Interviewer: What is the target, and what binder does the design start from? The target sequence is: MMIFKYTLVFIKCEDEILLINREKPSWMGRWNGIGGRIEDGETPDECAKRELFEETGMVVDDLQCLAKVGWIISDDYETLGGMYCYLGEIDHSKKIHTPVKTDEGIIDWKKISWIMDEENTGIPDNIPTFLPGMLVGDYKTYLCKYLHKFDLLGETIEHSLEFPDIKIK
The starting binder, a nanobody, is: EVQLVESGGGLVQPGGSLRLSCVGSGRMSSIIIMGWYRQAPGQEPEFLARIVSRGITDYADSVKGRFTISRDLAKSTVYLQMDYLKPEDTAVYYCNALYADDVKLAWGQGTQVTVSS

Computed backbone of the complex, before any changes:
């Protein structure tokens, strides 16, 4: 079943992660990871590297896929979708200066303490669910349920469920 | 440097219960994840349970329904309640934590749990 059609990339430098605030649907309005749709004939790894380069100009060779994050709307399995989530780490000497306006939106380094703050509404609700496991190197597949039409920036109603009928390693 | 200290291990009969504690020396408000792992001799460490800064918990299938992670922010402590213990739960149990301030994973030194008649 081909439900993981997107990639999401986090680049970490020390205590910060590079995020983008997109100016176009579908993921506009909150700070999110770098990423996009996997193209025909492209592997998830290739997509992650391509999107990172296109959106930031960065090349990071050792991106690790540390999560798969799925979504479903109102238990409608026809709405199942998902993304491969990658983490890369760079040293300070390779840190690009931000904020920077790009064609896709604004990129900026954000403190992990800010990202994880319980009062923060500037990031998608699902990031605090899956990013901590990635940061400690624990691979896992997550399912996030939404009440209404697809909106990854919207309020989720359940987190960390196993996928029905499929268990992706 | 942040230090984590586990306690509450020991010898227990099959079907019994233990509660492990993990006390951190750093500020609990800066912890973004705390977890419990175990390692039997000659085996890789096994993830058991974690709790993240927003109170979301996660469990390995092998312990789901028997183990419960919780925390007391005022005491800078995370707990692992272990019920219906089996001989295969015998291992050294470790806690870890990731602090937002330095984003450095800290580990405890471990506490032995032995389940035997």
């Amino acid at each position: 079943m081909m439900i993981f059609k997107y990639t999401l990339v986090f680049i970490k430098c020390e205590d910060e992660i590079l995020l983008i605030n997109r100016e176009k649907p579908s993921w506009m309005g909150r700070w999110n990871g770098i990423g996009g749709r996997i193209e025909d004939g492209e592997t998830p790894d290739e997509c992650a590297k391509r999107e990172l380069f296109e959106e930031t100009g960065m090349v990071v060779d050792d991106l690790q896929c540390l999560a798969k994050v799925g979504w479903i709307i109102s238990d409608d399995y026809e709405t199942l979708g998902g993304m491969y989530c990658y983490l890369g780490e760079i040293d300070h000497s390779k840190k690009i200066h931000t904020p920077v306006k790009t064609d896709e939106g604004i990129i900026d380094w954000k403190k992990i303490s800010w990202i994880m703050d319980e009062e923060n509404t500037g990031i998608p609700d699902n990031i605090p669910t899956f990013l901590p496991g990635m940061l400690v190197g624990d691979y896992k597949t997550y399912l996030c349920k939404y009440l209404h039409k697809f909106d990854l920036l919207g309020e989720t109603i359940e987190h960390s469920l196993e996928f029905p009928d499929i268990k992706i390693k | 440097e942040v230090q984590l200290v586990e306690s509450g291990g020991g010898l227990v009969q099959p079907g019994g219960s233990l509660r492990l504690s993990c006390v951190g020396s750093g500020r609990m408000s800066s912890i973004i994840i705390m977890g419990w792992y175990r390692q039997a001799p000659g085996q890789e460490p096994e993830f058991l349970a974690r709790i993240v800064s927003r109170g979301i918990t996660d469990y390995a299938d092998s312990v789901k329904g028997r183990f419960t992670i919780s925390r007391d922010l005022a005491k800078s402590t995370v707990y692992l309640q272990m019920d219906y213990l089996k001989p295969e739960d015998t291992a050294v149990y470790y806690c870890n934590a990731l602090y937002a301030d330095d984003v450095k994973l800290a580990w405890g030194q471990g506490t032995q749990v032995t389940v035997s008649s």

Designer: The target is 8-oxo-dGTP diphosphatase from Mycoplasmatota, and the sequence may be only one domain of it. Enzymes of this kind break down an oxidized nucleotide before it can be built into DNA. Residues in both chains are counted straight along the sequence, so the nanobody's numbers don't follow an antibody scheme.

Interviewer: What does the site look like?

Designer: It mixes greasy and charged surface. Target helices supply I112, M116, P132, L135 and V136, while strands supply K140 and Y142. Acidic D15, D117 and E118 sit in loops, and D138 lies close to K140. In the starting model, the binder's I32 and I33 (CDR1), V52 (CDR2) and L98, V103 and L105 (CDR3) cover the hydrophobic part. In CDR2, R50 pairs with D138, D58 pairs with K140, and R54 reaches D117 and E118.

Interviewer: How far can the verdicts be trusted?

Designer: Each one rests on a computed estimate of the interface, and the structures are modelled too; nothing here is measured.

Interviewer: Trial 1 combines S53L in CDR2 with L98R in CDR3. How does the pair do?

Designer: It is predicted to be strongly harmful, so the starting design remains the reference. There, L98 lies against the target's L135 and V136, while S53 only grazes M116 and E118. The variant's modelled placement is too uncertain to read new contacts. A likely factor is arginine's charge facing a hydrophobic patch, but the pair can't be split.

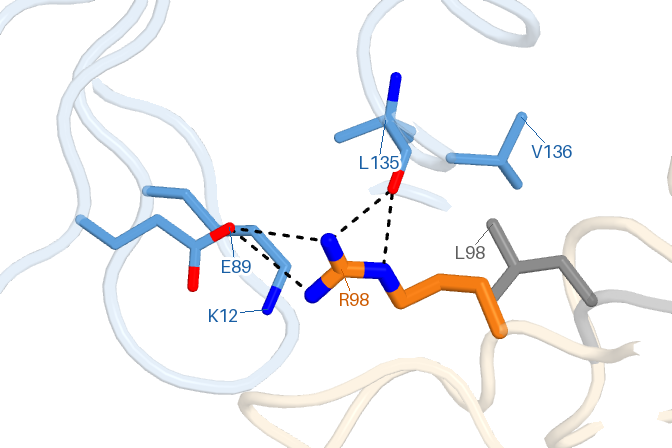
Close-up of L98R with target residues K12, E89, L135 and V136; the old side chain is gray, the new one orange and the target blue. Here and below, any dashes link polar atoms that lie close in one sampled model; some don't hold up in repeat predictions, and the text doesn't count them.

Interviewer: Trial 2 is S53E, alone in CDR2. What is the prediction?

Designer: The substitution underperforms in silico, by a plain margin, and the reference stays. S53 makes only light contact with the target's M116 and E118, and no reliable placement emerges for E53. Plausibly, a negative charge is unwelcome so near acidic E118.

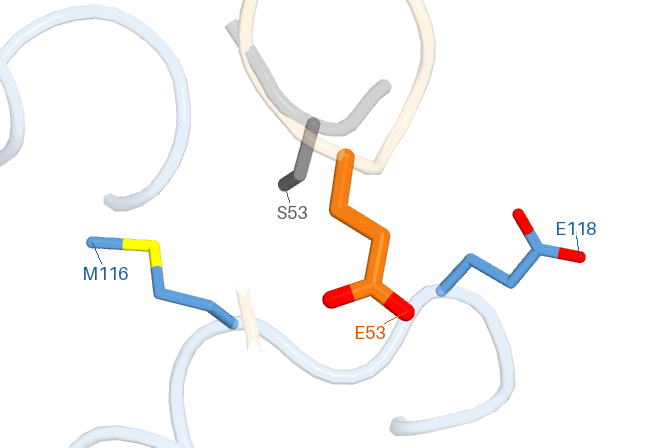
Close-up of S53E with target residues M116 and E118.

Interviewer: Trial 3 is I56R, also in CDR2. How does it compare?

Designer: It is predicted to be harmful, again plainly, and is not carried forward. In the reference, I56 lightly touches the target's T129. The model gives no dependable position for R56, so its contacts are unknown. The inference is that this spot prefers a hydrophobic side chain to a long, charged one.

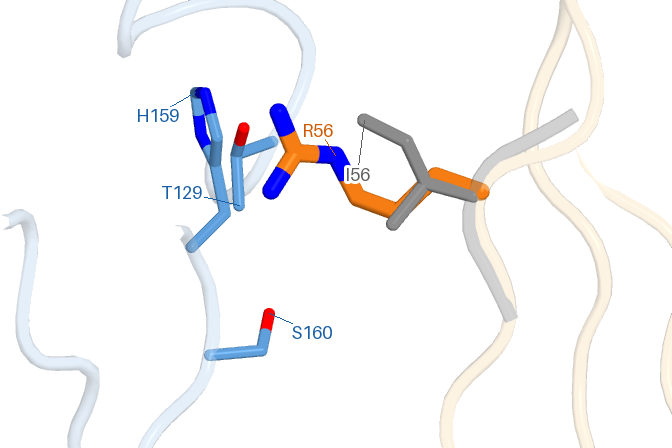
Close-up of I56R, laid onto the earlier design's pose, with target residues T129, H159 and S160.

Interviewer: Trial 4 pairs R50Y in CDR2 with L98F in CDR3. What happens?

Designer: The pair falls far behind the reference in silico and is dropped. R50 has a salt bridge with the target's D138, and L98 rests on L135 and V136. Tyrosine can't keep that charge pairing, and phenylalanine is bulkier than leucine. Either could matter, but the variant's pose is unclear and the two effects stay entangled.

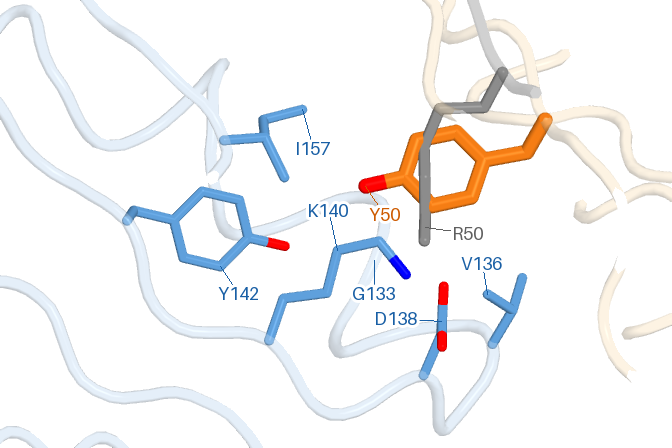
Close-up of R50Y with target residues G133, V136, D138, K140, Y142 and I157.

Interviewer: Trial 5 is D58N, in CDR2. What does the prediction say?

Designer: Strongly harmful, so D58 stays in the reference. D58 lies against the target's K140 and forms a salt bridge with it. Asparagine is similar in size but carries no charge, so losing that pairing is the likely reason. The variant's own contacts can't be read with any assurance.

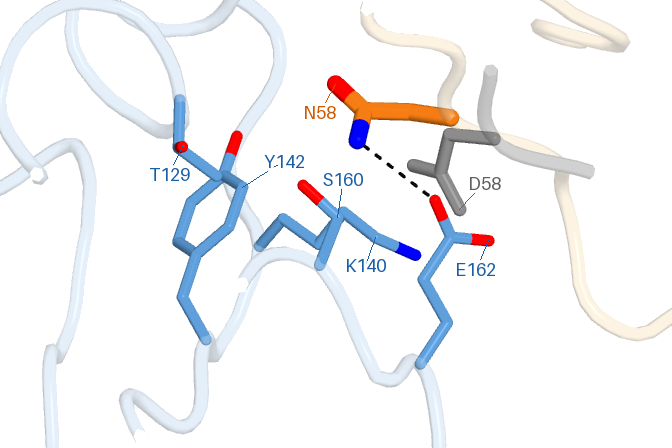
Close-up of D58N with target residues T129, K140, Y142, S160 and E162.

Interviewer: Trial 6 joins I32V in CDR1 with V103Y in CDR3. How do they fare together?

Designer: Together they are predicted to be very harmful, and neither is kept. I32 covers the target's M116, while V103 touches K12, D15 and I112. Valine is slightly smaller than isoleucine, and tyrosine is much larger than valine, so a poorer fit is plausible. With no trustworthy pose, the blame can't be divided.

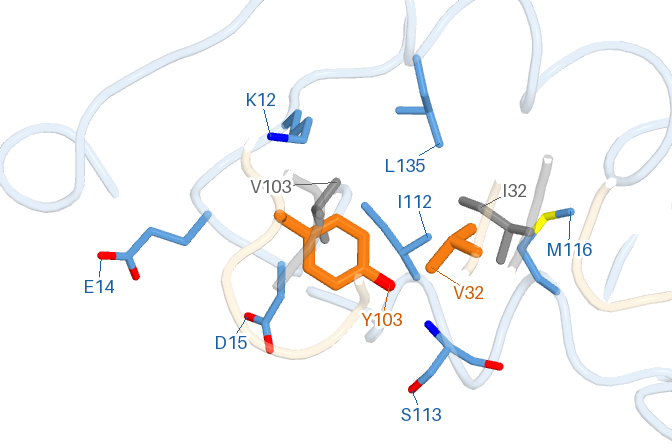
Close-up of V103Y and I32V with target residues K12, E14, D15, I112, S113, M116 and L135.

Interviewer: Trial 7 returns to CDR2 with S53N. Does it change the prediction?

Designer: It looks harmless, level with the reference, which stays as it is. S53 has only faint contact with M116 and E118. The N53 side chain gains a hydrogen bond to the target's backbone at M116 and rests against that residue. Those contacts look useful, yet they bring no predicted gain, and the model doesn't show why.

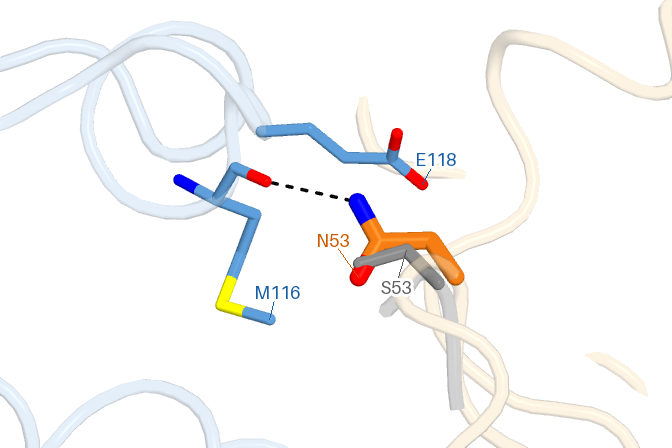
Close-up of S53N with target residues M116 and E118.

Interviewer: Trial 8 is L105Y, in CDR3. What is the result?

Designer: The substitution is predicted to be plainly harmful, and L105 is retained. Both leucine and tyrosine touch the target's V136. Elsewhere, though, Y37 loses its hydrogen bond to D138, L98 loses L135, and V103 loses I112. The larger, polar-tipped tyrosine may disturb the neighboring fit.

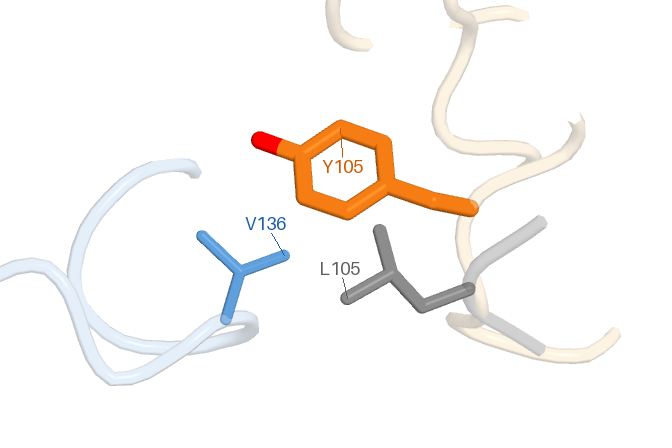
Close-up of L105Y with target residue V136.

Interviewer: Trial 9 is I32G, in CDR1. How does it rank?

Designer: Far below the reference in silico, so I32 stays. This isoleucine covers the target's M116, and glycine has no side chain to replace it. Loss of that hydrophobic contact is the probable reason, though the variant's placement is too doubtful to confirm it.

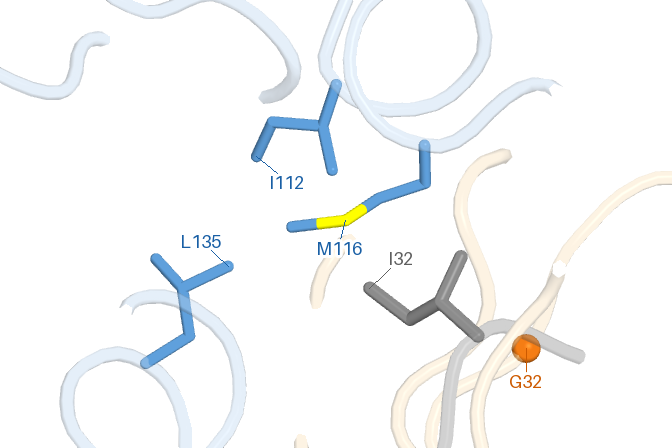
Close-up of I32G with target residues I112, M116 and L135.

Interviewer: Trial 10 is S53T, in CDR2. Where does it land?

Designer: About even with the reference: harmless, but not carried forward. The light touch S53 has on M116 and E118 becomes a firmer contact between T53 and the target's E118. Threonine is only a little larger than serine and also uncharged, which may be why the site tolerates it.

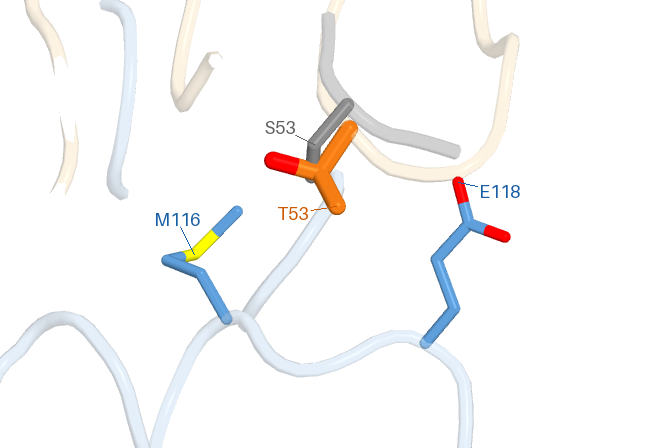
Close-up of S53T with target residues M116 and E118.

Interviewer: Trial 11 is R50E, reversing the charge in CDR2. What is predicted?

Designer: No real change, so the reference keeps R50. Arginine's salt bridge with the target's D138 disappears, and E50 instead pairs with K140 while sitting uncomfortably near D138. I32 also gains contact with P132, and D58 with L161. The likely reading is a trade: one favorable charge pairing replaces another.

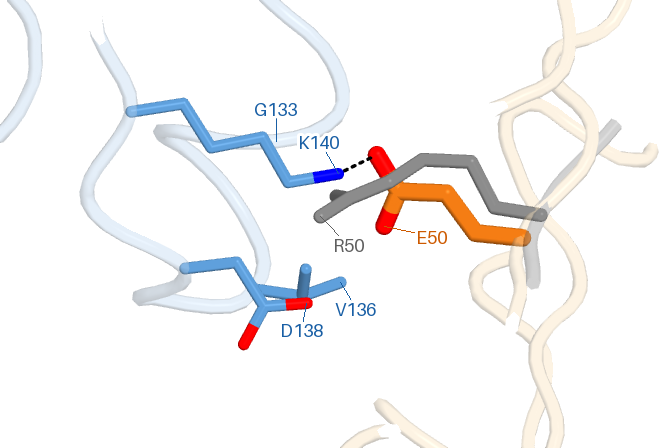
Close-up of R50E with target residues G133, V136, D138 and K140.

Interviewer: Trial 12 is R50T, at the same CDR2 position. How does threonine compare?

Designer: It is predicted to be helpful, by a clear margin, and the reference now carries T50. The salt bridge with D138 goes, T50 hydrogen-bonds to the target's K140, and I32 gains contact with P132. A small, uncharged polar side chain may suit a spot flanked by opposite charges, since it repels neither.

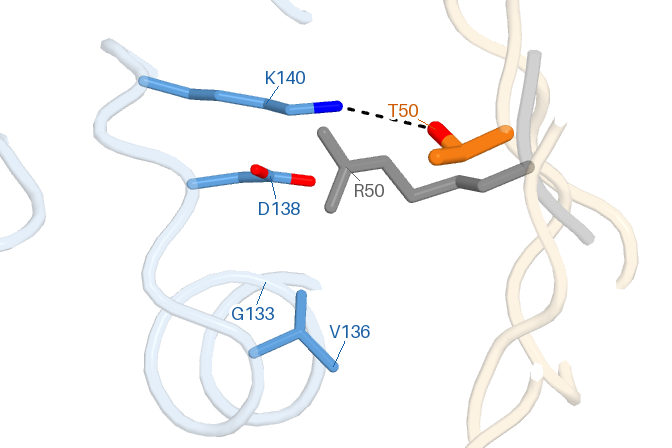
Close-up of R50T with target residues G133, V136, D138 and K140.

Interviewer: Trial 13 adds I56L, in CDR2, to that reference. What does the model say?

Designer: The substitution outperforms in silico by a large margin, so L56 joins T50 in the reference. I56 touches the target's T129; L56 keeps that contact and adds Y142 and L161. R54's side chain gains a hydrogen bond to the backbone of M116, while Y37 loses its bond to D138. Leucine is the same size as isoleucine but differently branched, so the wider hydrophobic contact probably reflects shape.

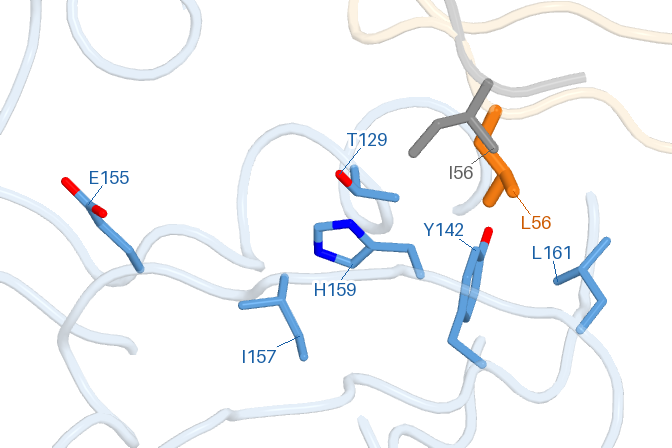
Close-up of I56L with target residues T129, Y142, E155, I157, H159 and L161.

Interviewer: Trial 14 combines S30Q in CDR1 with T50R in CDR2. How does this pair do?

Designer: It is predicted to be strongly harmful, and the reference is unchanged. Neither S30 nor Q30 holds a steady contact with the target. R50 regains its salt bridge with D138 but puts a second positive charge near K140, a plausible drawback. R54 loses its bond to M116's backbone, and L56 loses T129 and L161. The pair alone doesn't show which substitution is responsible.

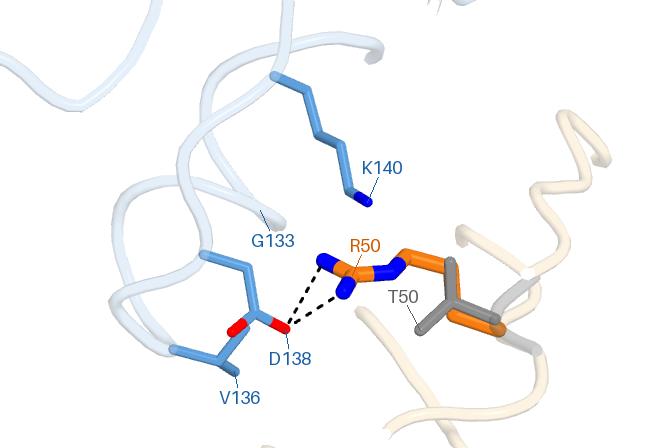
Close-up of T50R, made together with S30Q, with target residues G133, V136, D138 and K140.

Interviewer: Trial 15 is T50R by itself. What does that show?

Designer: On its own it is still far worse in silico, so T50 stays. That is enough to show arginine is unfavorable here without help from S30Q. R50 pairs with D138, hydrogen-bonds to Y142 and lies against K140, and Y37 regains its bond to D138. Those contacts don't explain the drop; crowding two positive charges together is one possible cost.

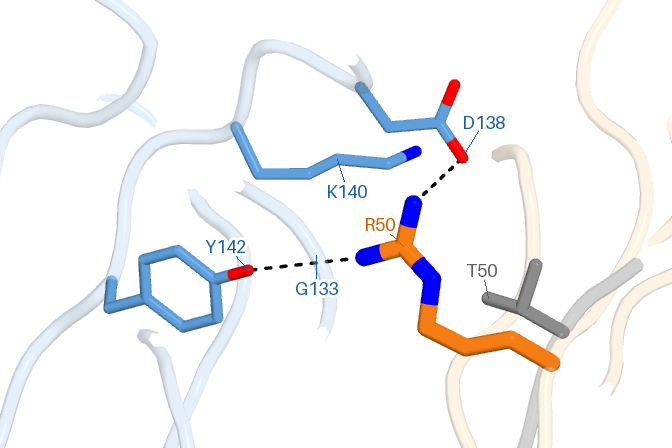
Close-up of T50R, made alone, with target residues G133, D138, K140 and Y142.

Interviewer: Trial 16 puts L56Y in CDR2 together with A100N in CDR3. What is the outcome?

Designer: A strongly harmful prediction, so L56 and A100 remain. Y56 keeps T129 and gains I157, including a hydrogen bond to its backbone, but gives up Y142 and L161. D58 also loses L161. At position 100, both alanine and asparagine touch I112 and S113. Lost hydrophobic contact around L161 may contribute, but the substitutions aren't separated.

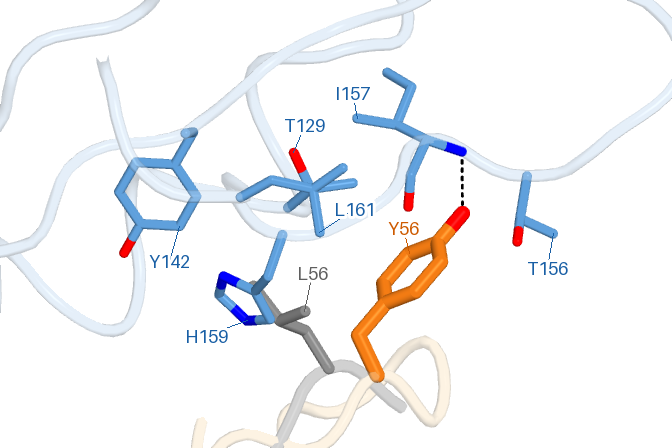
Close-up of L56Y with target residues T129, Y142, T156, I157, H159 and L161.

Interviewer: Trial 17 pairs S30Q with I33L, both in CDR1. How does it compare?

Designer: The pair is predicted to be helpful, by a clear margin, and both substitutions enter the reference. S30 has no steady contact, whereas the Q30 side chain now hydrogen-bonds to the target's backbone at M116 and rests against that residue. L33 keeps I33's contacts with P132 and V136, and V103 gains L135. Glutamine's longer polar side chain may help, but the credit can't be divided.

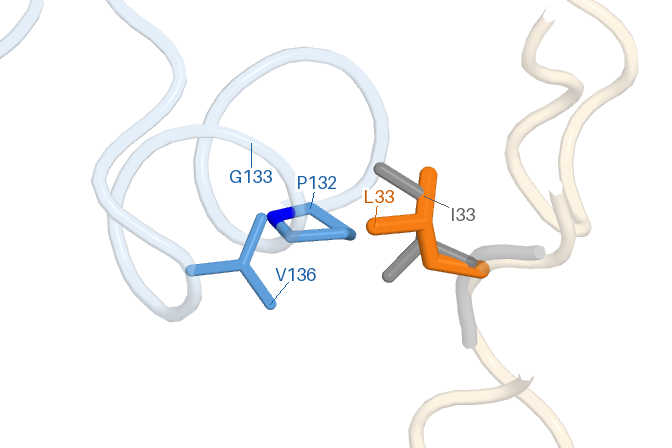
Close-up of I33L with target residues P132, G133 and V136.

Interviewer: Which design is best overall, and how does it differ from the start?

Designer: It is the reference after trial 17, carrying S30Q, I33L, R50T and I56L, and it is predicted to be far better than the start. Its sequence is: EVQLVESGGGLVQPGGSLRLSCVGSGRMSQIILMGWYRQAPGQEPEFLATIVSRGLTDYADSVKGRFTISRDLAKSTVYLQMDYLKPEDTAVYYCNALYADDVKLAWGQGTQVTVSS

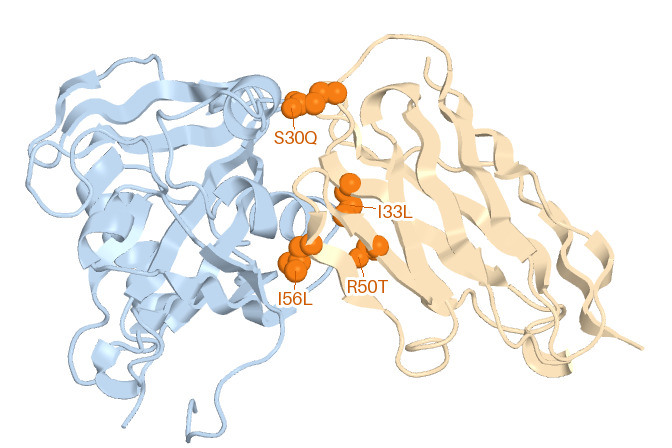
The whole final complex, with the target pale blue, the binder pale orange and the side chains that differ from the start shown as orange spheres.

Interviewer: So what does this target want from a binder?

Designer: The predictions favor hydrophobic side chains over the helical patch. I32 belongs against M116, since glycine there is strongly disfavored. L98 and L105 suit L135 and V136: tyrosine at 105 is harmful alone, while both replacements at 98 fail only in pairs. V103 is best left alone for now, although its tyrosine variant is also untested by itself.

In CDR2, the predictions favor an acid at 58 to pair with K140, and leucine at 56 to reach T129, Y142 and L161. Arginine at 56 is disfavored; tyrosine there is doubtful, having been tried only with A100N. Position 50 favors small, polar threonine. Arginine is worse in both backgrounds despite pairing with D138, and glutamate merely matches arginine. Position 53 tolerates serine, threonine or asparagine, but not glutamate near E118.

In CDR1, Q30 with L33 is a favored combination, not two proven separate gains. R54 bonds to the backbone of M116 and D117 in the final model, and V52 covers P132; both look worth keeping, though no trial tests them. The broader caution is that an added hydrogen bond or salt bridge doesn't guarantee a better prediction.